Engineer: The binder covers a surface of strands, flanking loops and a short stretch of helix on an RlpA family septal ring lytic transglycosylase from Magnetospirillum aberrantis.

The target sequence is: MAVAGLALLSGEIQAGEVARATWYGGAYAGRPTASGEKFDPWAMTAAHPTLPLGTLVEVRRLTKNSRNGEYHSVVVRINDRMPGKAGRIDLSEGAARALRFRDLGGGPVEITPLKLFADAR

The starting 90-residue minibinder is: MKKYTKQQKEMYRIYRAIVDQLKFLVEMLGDPDDPGPKPTSESVRDAAEMFLATLALFAQRYGEEAAKETLREFLKEFKKEEKKFRRRRR

Predicted starting complex, target first:
Amino acid sequence: MAVAGLALLSGEIQAGEVARATWYGGAYAGRPTASGEKFDPWAMTAAHPTLPLGTLVEVRRLTKNSRNGEYHSVVVRINDRMPGKAGRIDLSEGAARALRFRDLGGGPVEITPLKLFADAR
Amino acid sequence: MKKYTKQQKEMYRIYRAIVDQLKFLVEMLGDPDDPGPKPTSESVRDAAEMFLATLALFAQRYGEEAAKETLREFLKEFKKEEKKFRRRRR
């Protein structure tokens, strides 16, 4: 169990957490975030229910961009909190735009913390 | 050679993501016809700091030489793509 589970865990966990992404934008500009930073809708940041503030994560879009057929990723810093448990992330408007996600209002993504990936040995 | 380890694939993917989002921010700064709010110098600085943090993280996690070697390979491919784009544009 433990050996087989560890091997599968290592492979699948390294692929990241599947989550539902939304985004928030200019109406929140200048508001304090949970980290104490003021929200900048153009910074590559996100809110997450539980990941430590300051964590860098890759957010990979799980659907192709319909215009060019590509999957897109961004790297964001977690600087805020949102309600809920794992499986949710709320992107800055800038991150959502870079991900080609803004006009869609959201969708499925894969979240891979860069720091936790290294510590997962 | 196209054979990459899992670690090299991760680094390449992340380098691409960070470069693509930097290009996006620069494009938004340079677009005079976009009527909406634009990124600030702070927004661009934050993206650059994330790139530096990612380099430091990969050097710490995978070793400085592995991080540099993979970045070098990524930049080689990026230069090839840029060269093809310029020729097609004329």

How do they meet?

Analyst: The binder's first two helices and their connecting loop span the target from W42 and M44, across V75, to E58 and L114. The structures are models, so every effect on binding is a prediction rather than a measurement. Each round is compared with the template, the best design so far.

Engineer: Rate Y12->A/R16->S/D20->N: helps, hurts, or neutral?

Analyst: It's predicted to hurt badly. These first-helix positions have no stable contact with the target before or after, though binder L25 loses target M44. The cause may be indirect, and can't be assigned to one substitution.

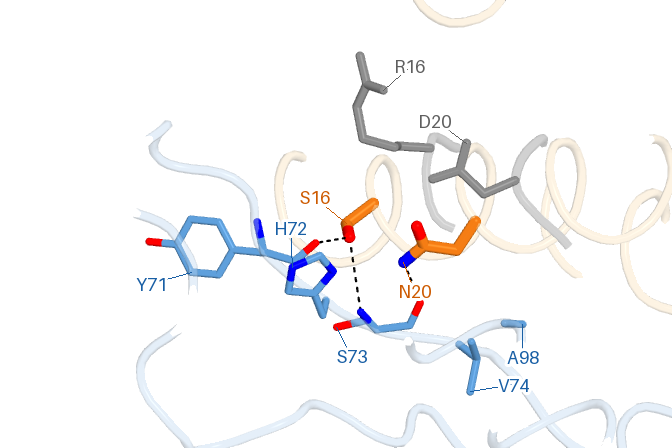
R16->S/D20->N near target Y71, H72, S73 and V74, with the old binder overlaid on the new pose, old side chains gray, new ones orange and target residues blue. Dashes in these pictures mark polar contacts in a single prediction; the text counts only contacts that most of the models share.

Engineer: Verdict on R13->H?

Analyst: Detrimental, by prediction. In the first helix, R13 forms a salt bridge with target E58, despite the like charge of target R60 nearby. Histidine still touches and hydrogen-bonds to E58, but it's shorter and mostly uncharged, so the missing ion pair probably explains the loss.

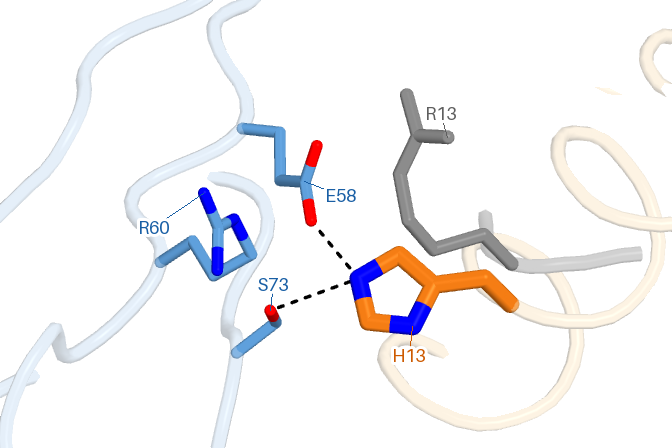
R13->H with target E58, R60 and S73.

Engineer: Is D34->N expected to increase affinity for the target?

Analyst: Yes, an increase is expected, and this becomes the template. Loop residue D34 has a salt bridge to target R97, whereas asparagine makes no lasting contact. That doesn't explain the gain, but it suggests this salt bridge is dispensable.

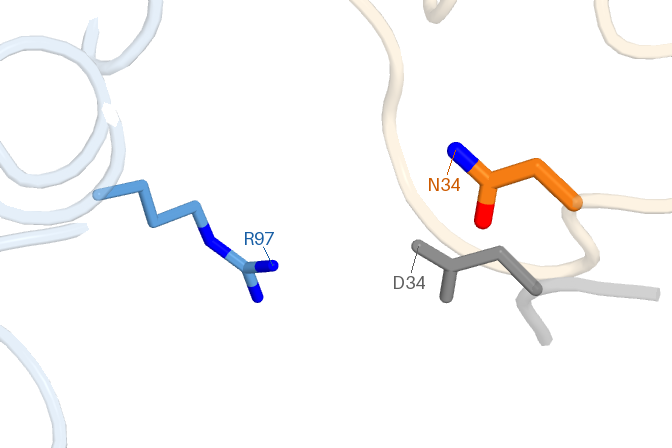
D34->N with target R97.

Engineer: Is M50->S/R86->E a neutral change for binding?

Analyst: No, it's predicted to be very detrimental, with no reliable binding arrangement. M50, in the second helix, lies against target M44, L56, V75 and V76, a hydrophobic patch that small, polar serine would cover poorly. R86, in the third helix, has no stable target contact. I suspect M50->S, though it isn't isolated.

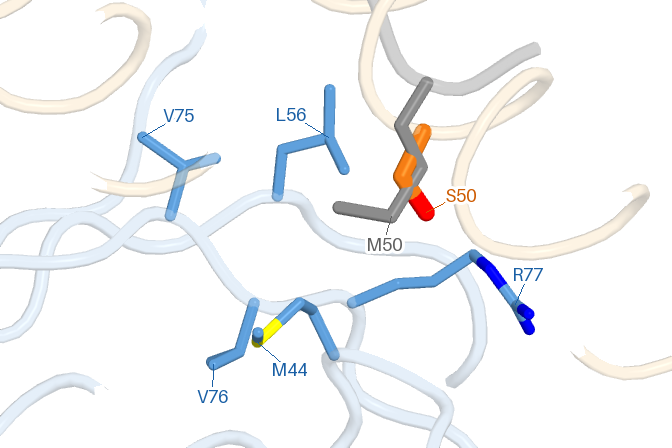
M50->S with target M44, L56, V75, V76 and R77.

Engineer: What happens to affinity when S43->N/A47->V is introduced?

Analyst: Predicted affinity rises, and both second-helix substitutions join the template. Asparagine keeps serine's hydrogen bond to target D40 and its contact with W42. Valine reaches target M44, which alanine doesn't, and binder F24 now meets M44 too. Fuller hydrophobic packing may outweigh the lost contacts of binder D46 with target R77 and binder A17 with target V74, but neither substitution can be credited alone.

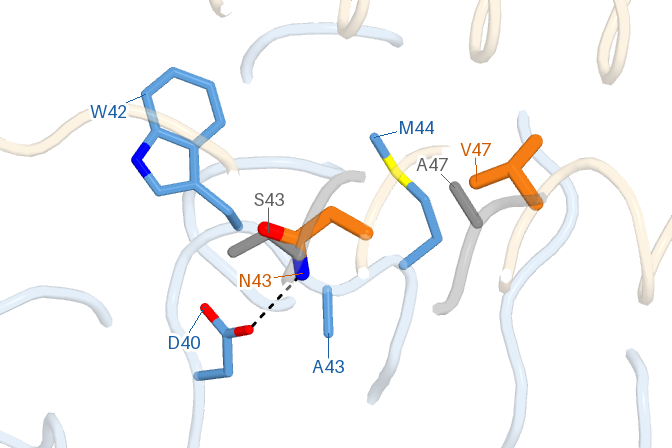
S43->N/A47->V with target D40, W42, A43 and M44.

Engineer: What happens to binding when the binder carries A17->Y?

Analyst: It probably deteriorates sharply, and the models can't place the binder with confidence. A17 sits where the first helix meets target S73. A tyrosine ring likely needs more room than that close approach allows.

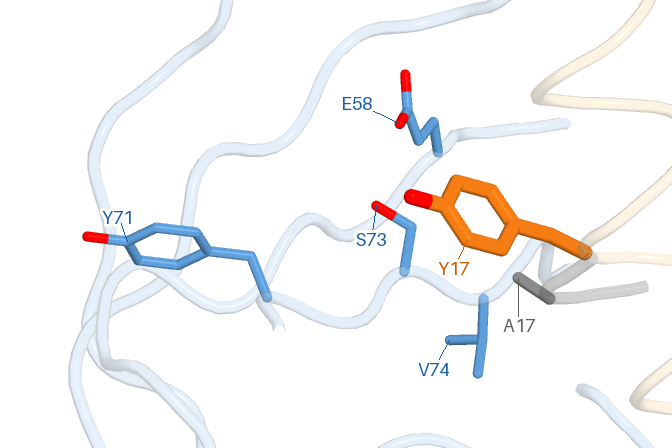
A17->Y with target E58, Y71, S73 and V74.

Engineer: Rate R13->Y/I14->F/Q60->E.

Analyst: It's expected to hurt a lot. Tyrosine only grazes target E58, giving up the salt bridge. Phenylalanine keeps isoleucine's contacts with target E58, V75 and L114, while binder position 60 stays off the target. Binder L57 also loses target K115. Removing the charge fits the histidine result, though the other substitutions may contribute.

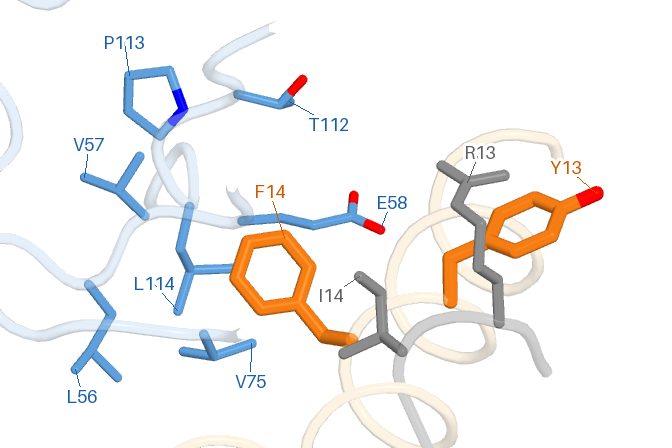
R13->Y/I14->F with target L56, E58, V75 and L114.

Engineer: Verdict on M28->F/P37->S/P39->F?

Analyst: Strongly detrimental in the models. M28 in the first helix and P39 in the loop rest against target W42, and the backbone of P37 hydrogen-bonds to it. None of the replacements keeps its contact. Binder F24 and L25 lose W42 as well, and V47 loses target M44. The pocket around the tryptophan seems to come apart, perhaps because the prolines shape it.

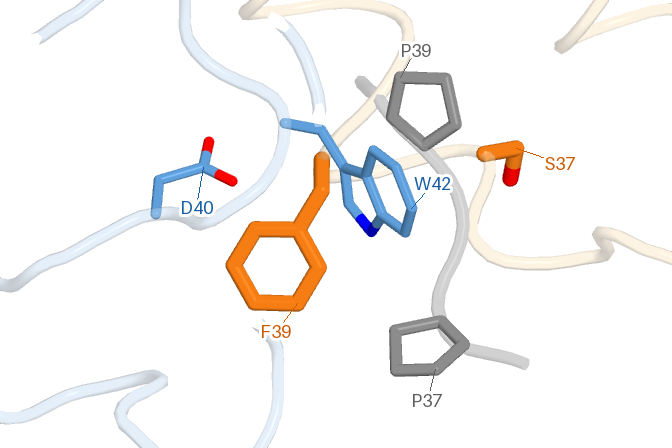
P37->S/P39->F with target D40 and W42.

Engineer: Is F24->M/N43->F expected to increase affinity?

Analyst: No, a large decrease is expected, and no dependable complex emerges. F24, in the first helix, spans target W42, M44, R97 and A98, while N43 hydrogen-bonds to target D40. Methionine lacks the flat ring, and phenylalanine's side chain can't make that bond. Either could be responsible.

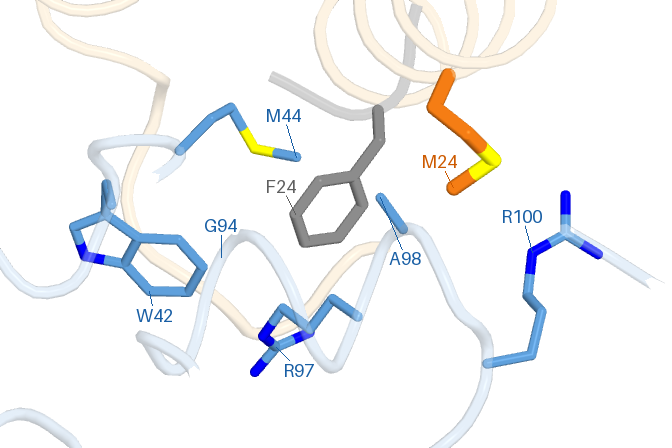
F24->M with target W42, M44, R97 and A98.

Engineer: Is P39->I neutral for binding?

Analyst: No, the prediction is severely detrimental. Isoleucine still touches target W42, but binder L25 loses W42 and binder L57 loses target K115. Hydrophobicity alone seems insufficient here; proline's rigid backbone probably positions the loop and adjoining helices.

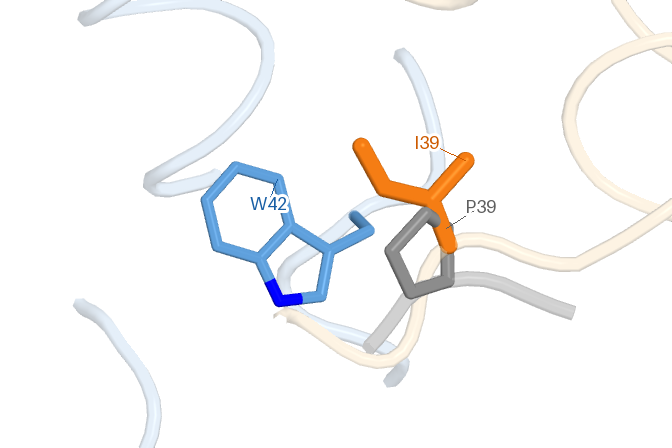
P39->I with target W42.

Engineer: What happens to affinity with Q21->V/L57->M?

Analyst: Computed affinity falls. Q21, in the first helix, touches target V74 and hydrogen-bonds to the backbone of V75. Valine touches M44 instead and has no polar group for that bond. In the second helix, methionine keeps target L114 but trades K115 for L116. Binder I14 also loses V75, and F24 loses M44 and A98. The missing hydrogen bond is a plausible cause, though not an isolated one.

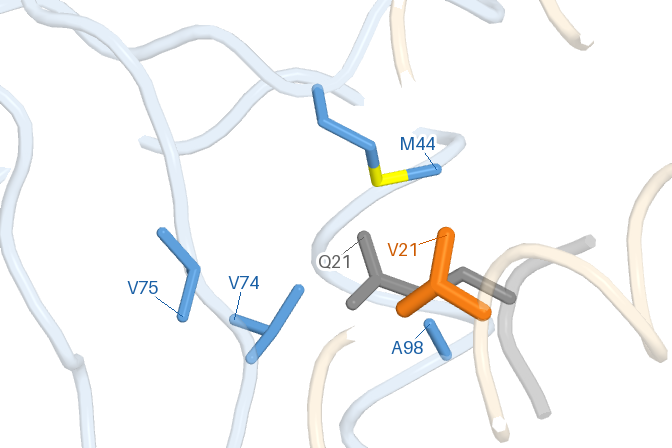
Q21->V with target M44, V74, V75 and A98.

Engineer: What happens to binding with L25->M/T54->L?

Analyst: It probably deteriorates substantially. L25 touches target W42 and M44, but methionine keeps only M44. In the second helix, T54 just brushes target L56, whereas leucine reaches F117. Binder I14, F24 and L57 lose target V75, M44 and K115, respectively, so the pair may disturb the fit of both helices.

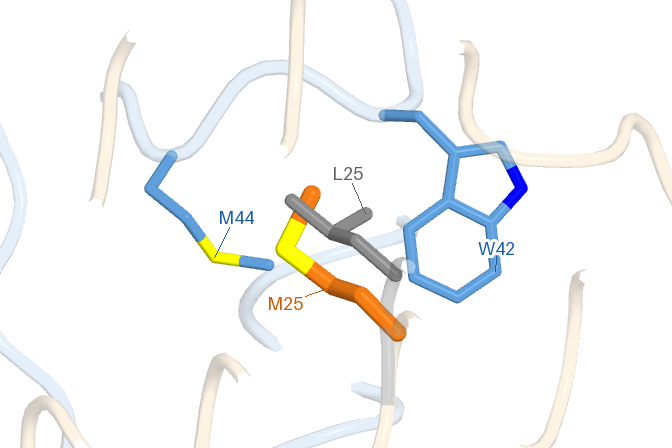
L25->M with target W42 and M44.

Engineer: Rate R61->F.

Analyst: Neutral, as modelled, so the template stays. R61, in the second helix, only skims target P113. Phenylalanine lies against target K115 and A118, while binder L57 loses K115. The gains and losses may simply cancel at this edge.

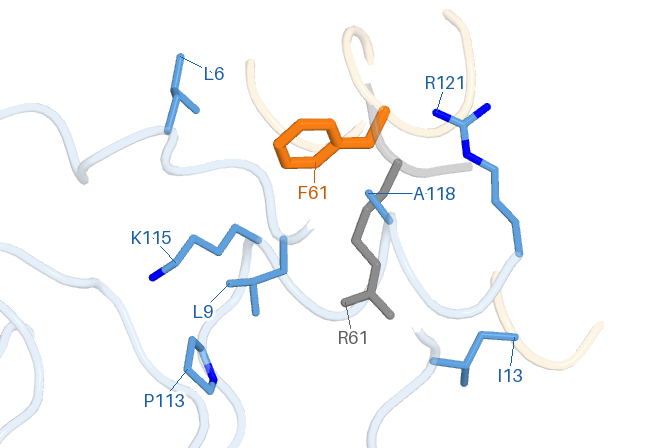
R61->F with target P113, K115 and A118.

Engineer: Verdict on Y4->L/G36->N/L57->I?

Analyst: Predicted to be beneficial, and all three enter the template. Loop positions 4 and 36 have no stable target contact either way. Isoleucine keeps leucine's contacts with target L114 and K115, and binder F58 gains L114, although I14 loses target V75. The second helix may sit better, but the credit belongs to the set.

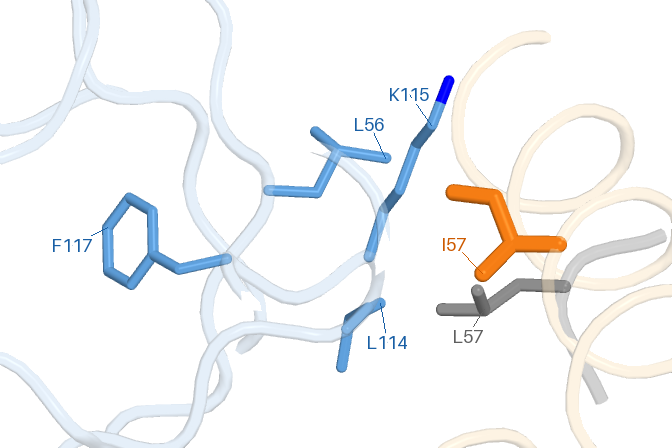
L57->I with target L56, L114, K115 and F117.

Engineer: Is Q21->L/F24->Y/F58->A expected to increase affinity?

Analyst: No, a steep decrease is expected, with the binder's placement left uncertain. Leucine can't make Q21's hydrogen bond to target V75. Tyrosine adds a hydroxyl where F24 meets target W42, M44, R97 and A98, and alanine removes the ring touching target L114. Any of these could matter.

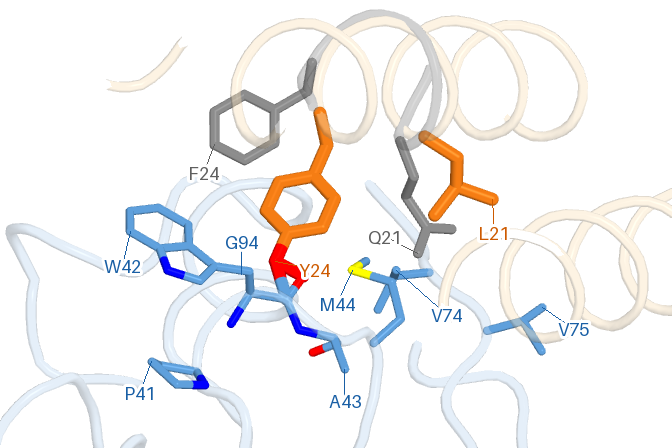
Q21->L/F24->Y with target W42, M44, V74 and V75.

Engineer: Is R16->S/D20->N a neutral change?

Analyst: Yes, it's predicted to be neutral, and isn't carried forward. In this template R16 has a salt bridge to target E70, which serine gives up at little apparent cost. Position 20 stays uninvolved. That points to Y12->A as the problem in the first round, perhaps through the binder's own fold, although the templates differ.

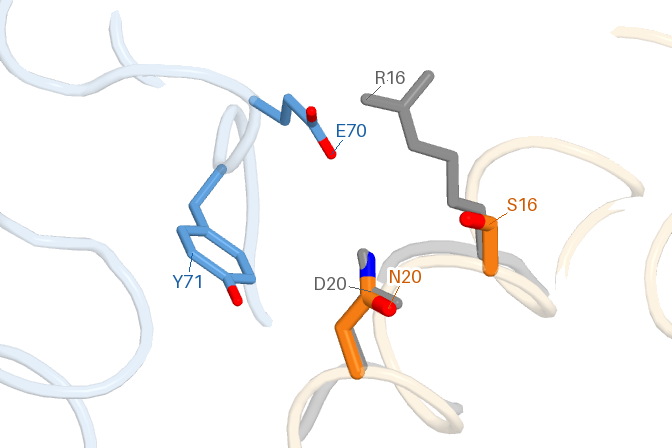
R16->S/D20->N with target E70 and Y71.

Engineer: What happens to affinity with F24->V/A56->I?

Analyst: Modelled affinity falls. Valine retains target R97 and A98 but loses W42 and M44, while binder position 56 stays off the target. Binder M28 gains R97, but M50, T54 and I57 lose target V76, L114 and K115, respectively. Valine is probably too small, though F24 is never substituted alone.

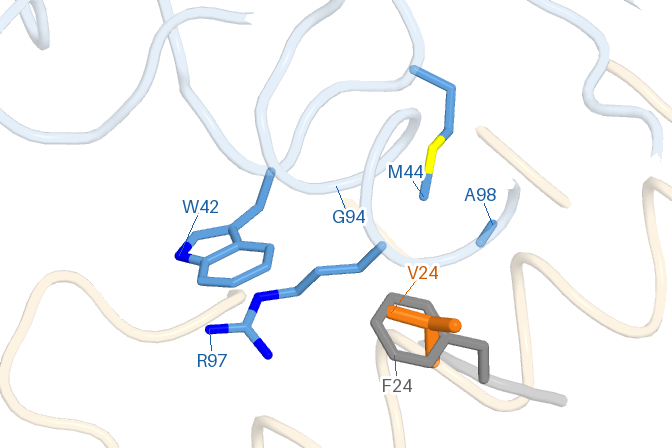
F24->V with target W42, M44, R97 and A98.

Engineer: What happens to binding with M11->E?

Analyst: It probably deteriorates greatly. Neither residue at this first-helix position holds a target contact, yet the binder shifts. Binder I57 loses target K115, F58 loses L114, and R61 loses its hydrogen bond to the L114 backbone. A charge here may disrupt how the binder's helices fit together.

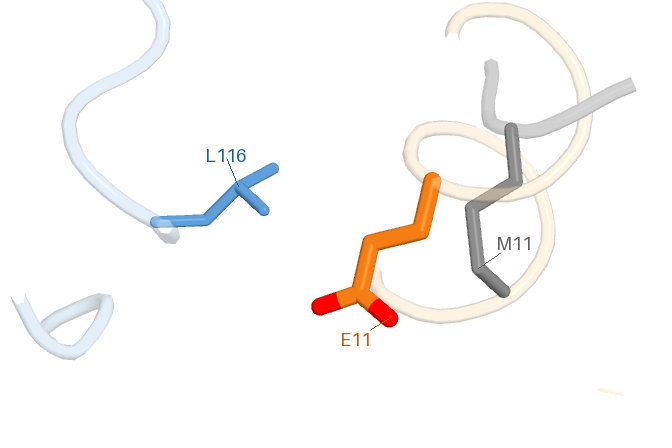
M11->E with target L116.

Engineer: Which design comes out best overall?

Analyst: The one carrying Y4->L/D34->N/G36->N/S43->N/A47->V/L57->I. It's predicted to bind far better than the start, with a confidently modelled interface.

Its sequence is: MKKLTKQQKEMYRIYRAIVDQLKFLVEMLGDPDNPNPKPTSENVRDVAEMFLATLAIFAQRYGEEAAKETLREFLKEFKKEEKKFRRRRR

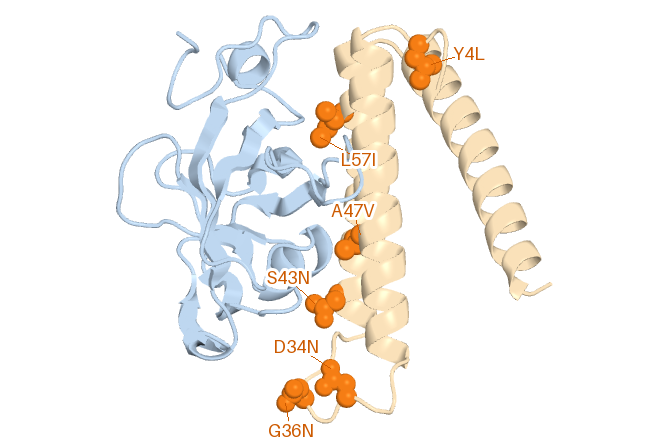
The final complex, with the target pale blue, the binder pale orange and side chains that differ from the start as orange spheres.

Engineer: So what does this target want from a binder?

Analyst: The predictions favor hydrophobic cover for target W42 and M44 from binder F24, L25, M28 and V47, with proline at 39. They favor M50 over target L56, V75 and V76, and I14, I57 and F58 around target L114. The preferred polar partners are binder R13 for target E58, Q21 for the V75 backbone and N43 for D40. Many of these preferences rest on combined substitutions.

The models argue against bulk at binder position 17, losing the positive charge at 13, replacing P39, or putting glutamate at 11, and more tentatively against shrinking Y12, F24 or M50. Salt bridges to target R97 and E70 appear optional, and an aromatic ring at binder position 61 brings no predicted gain.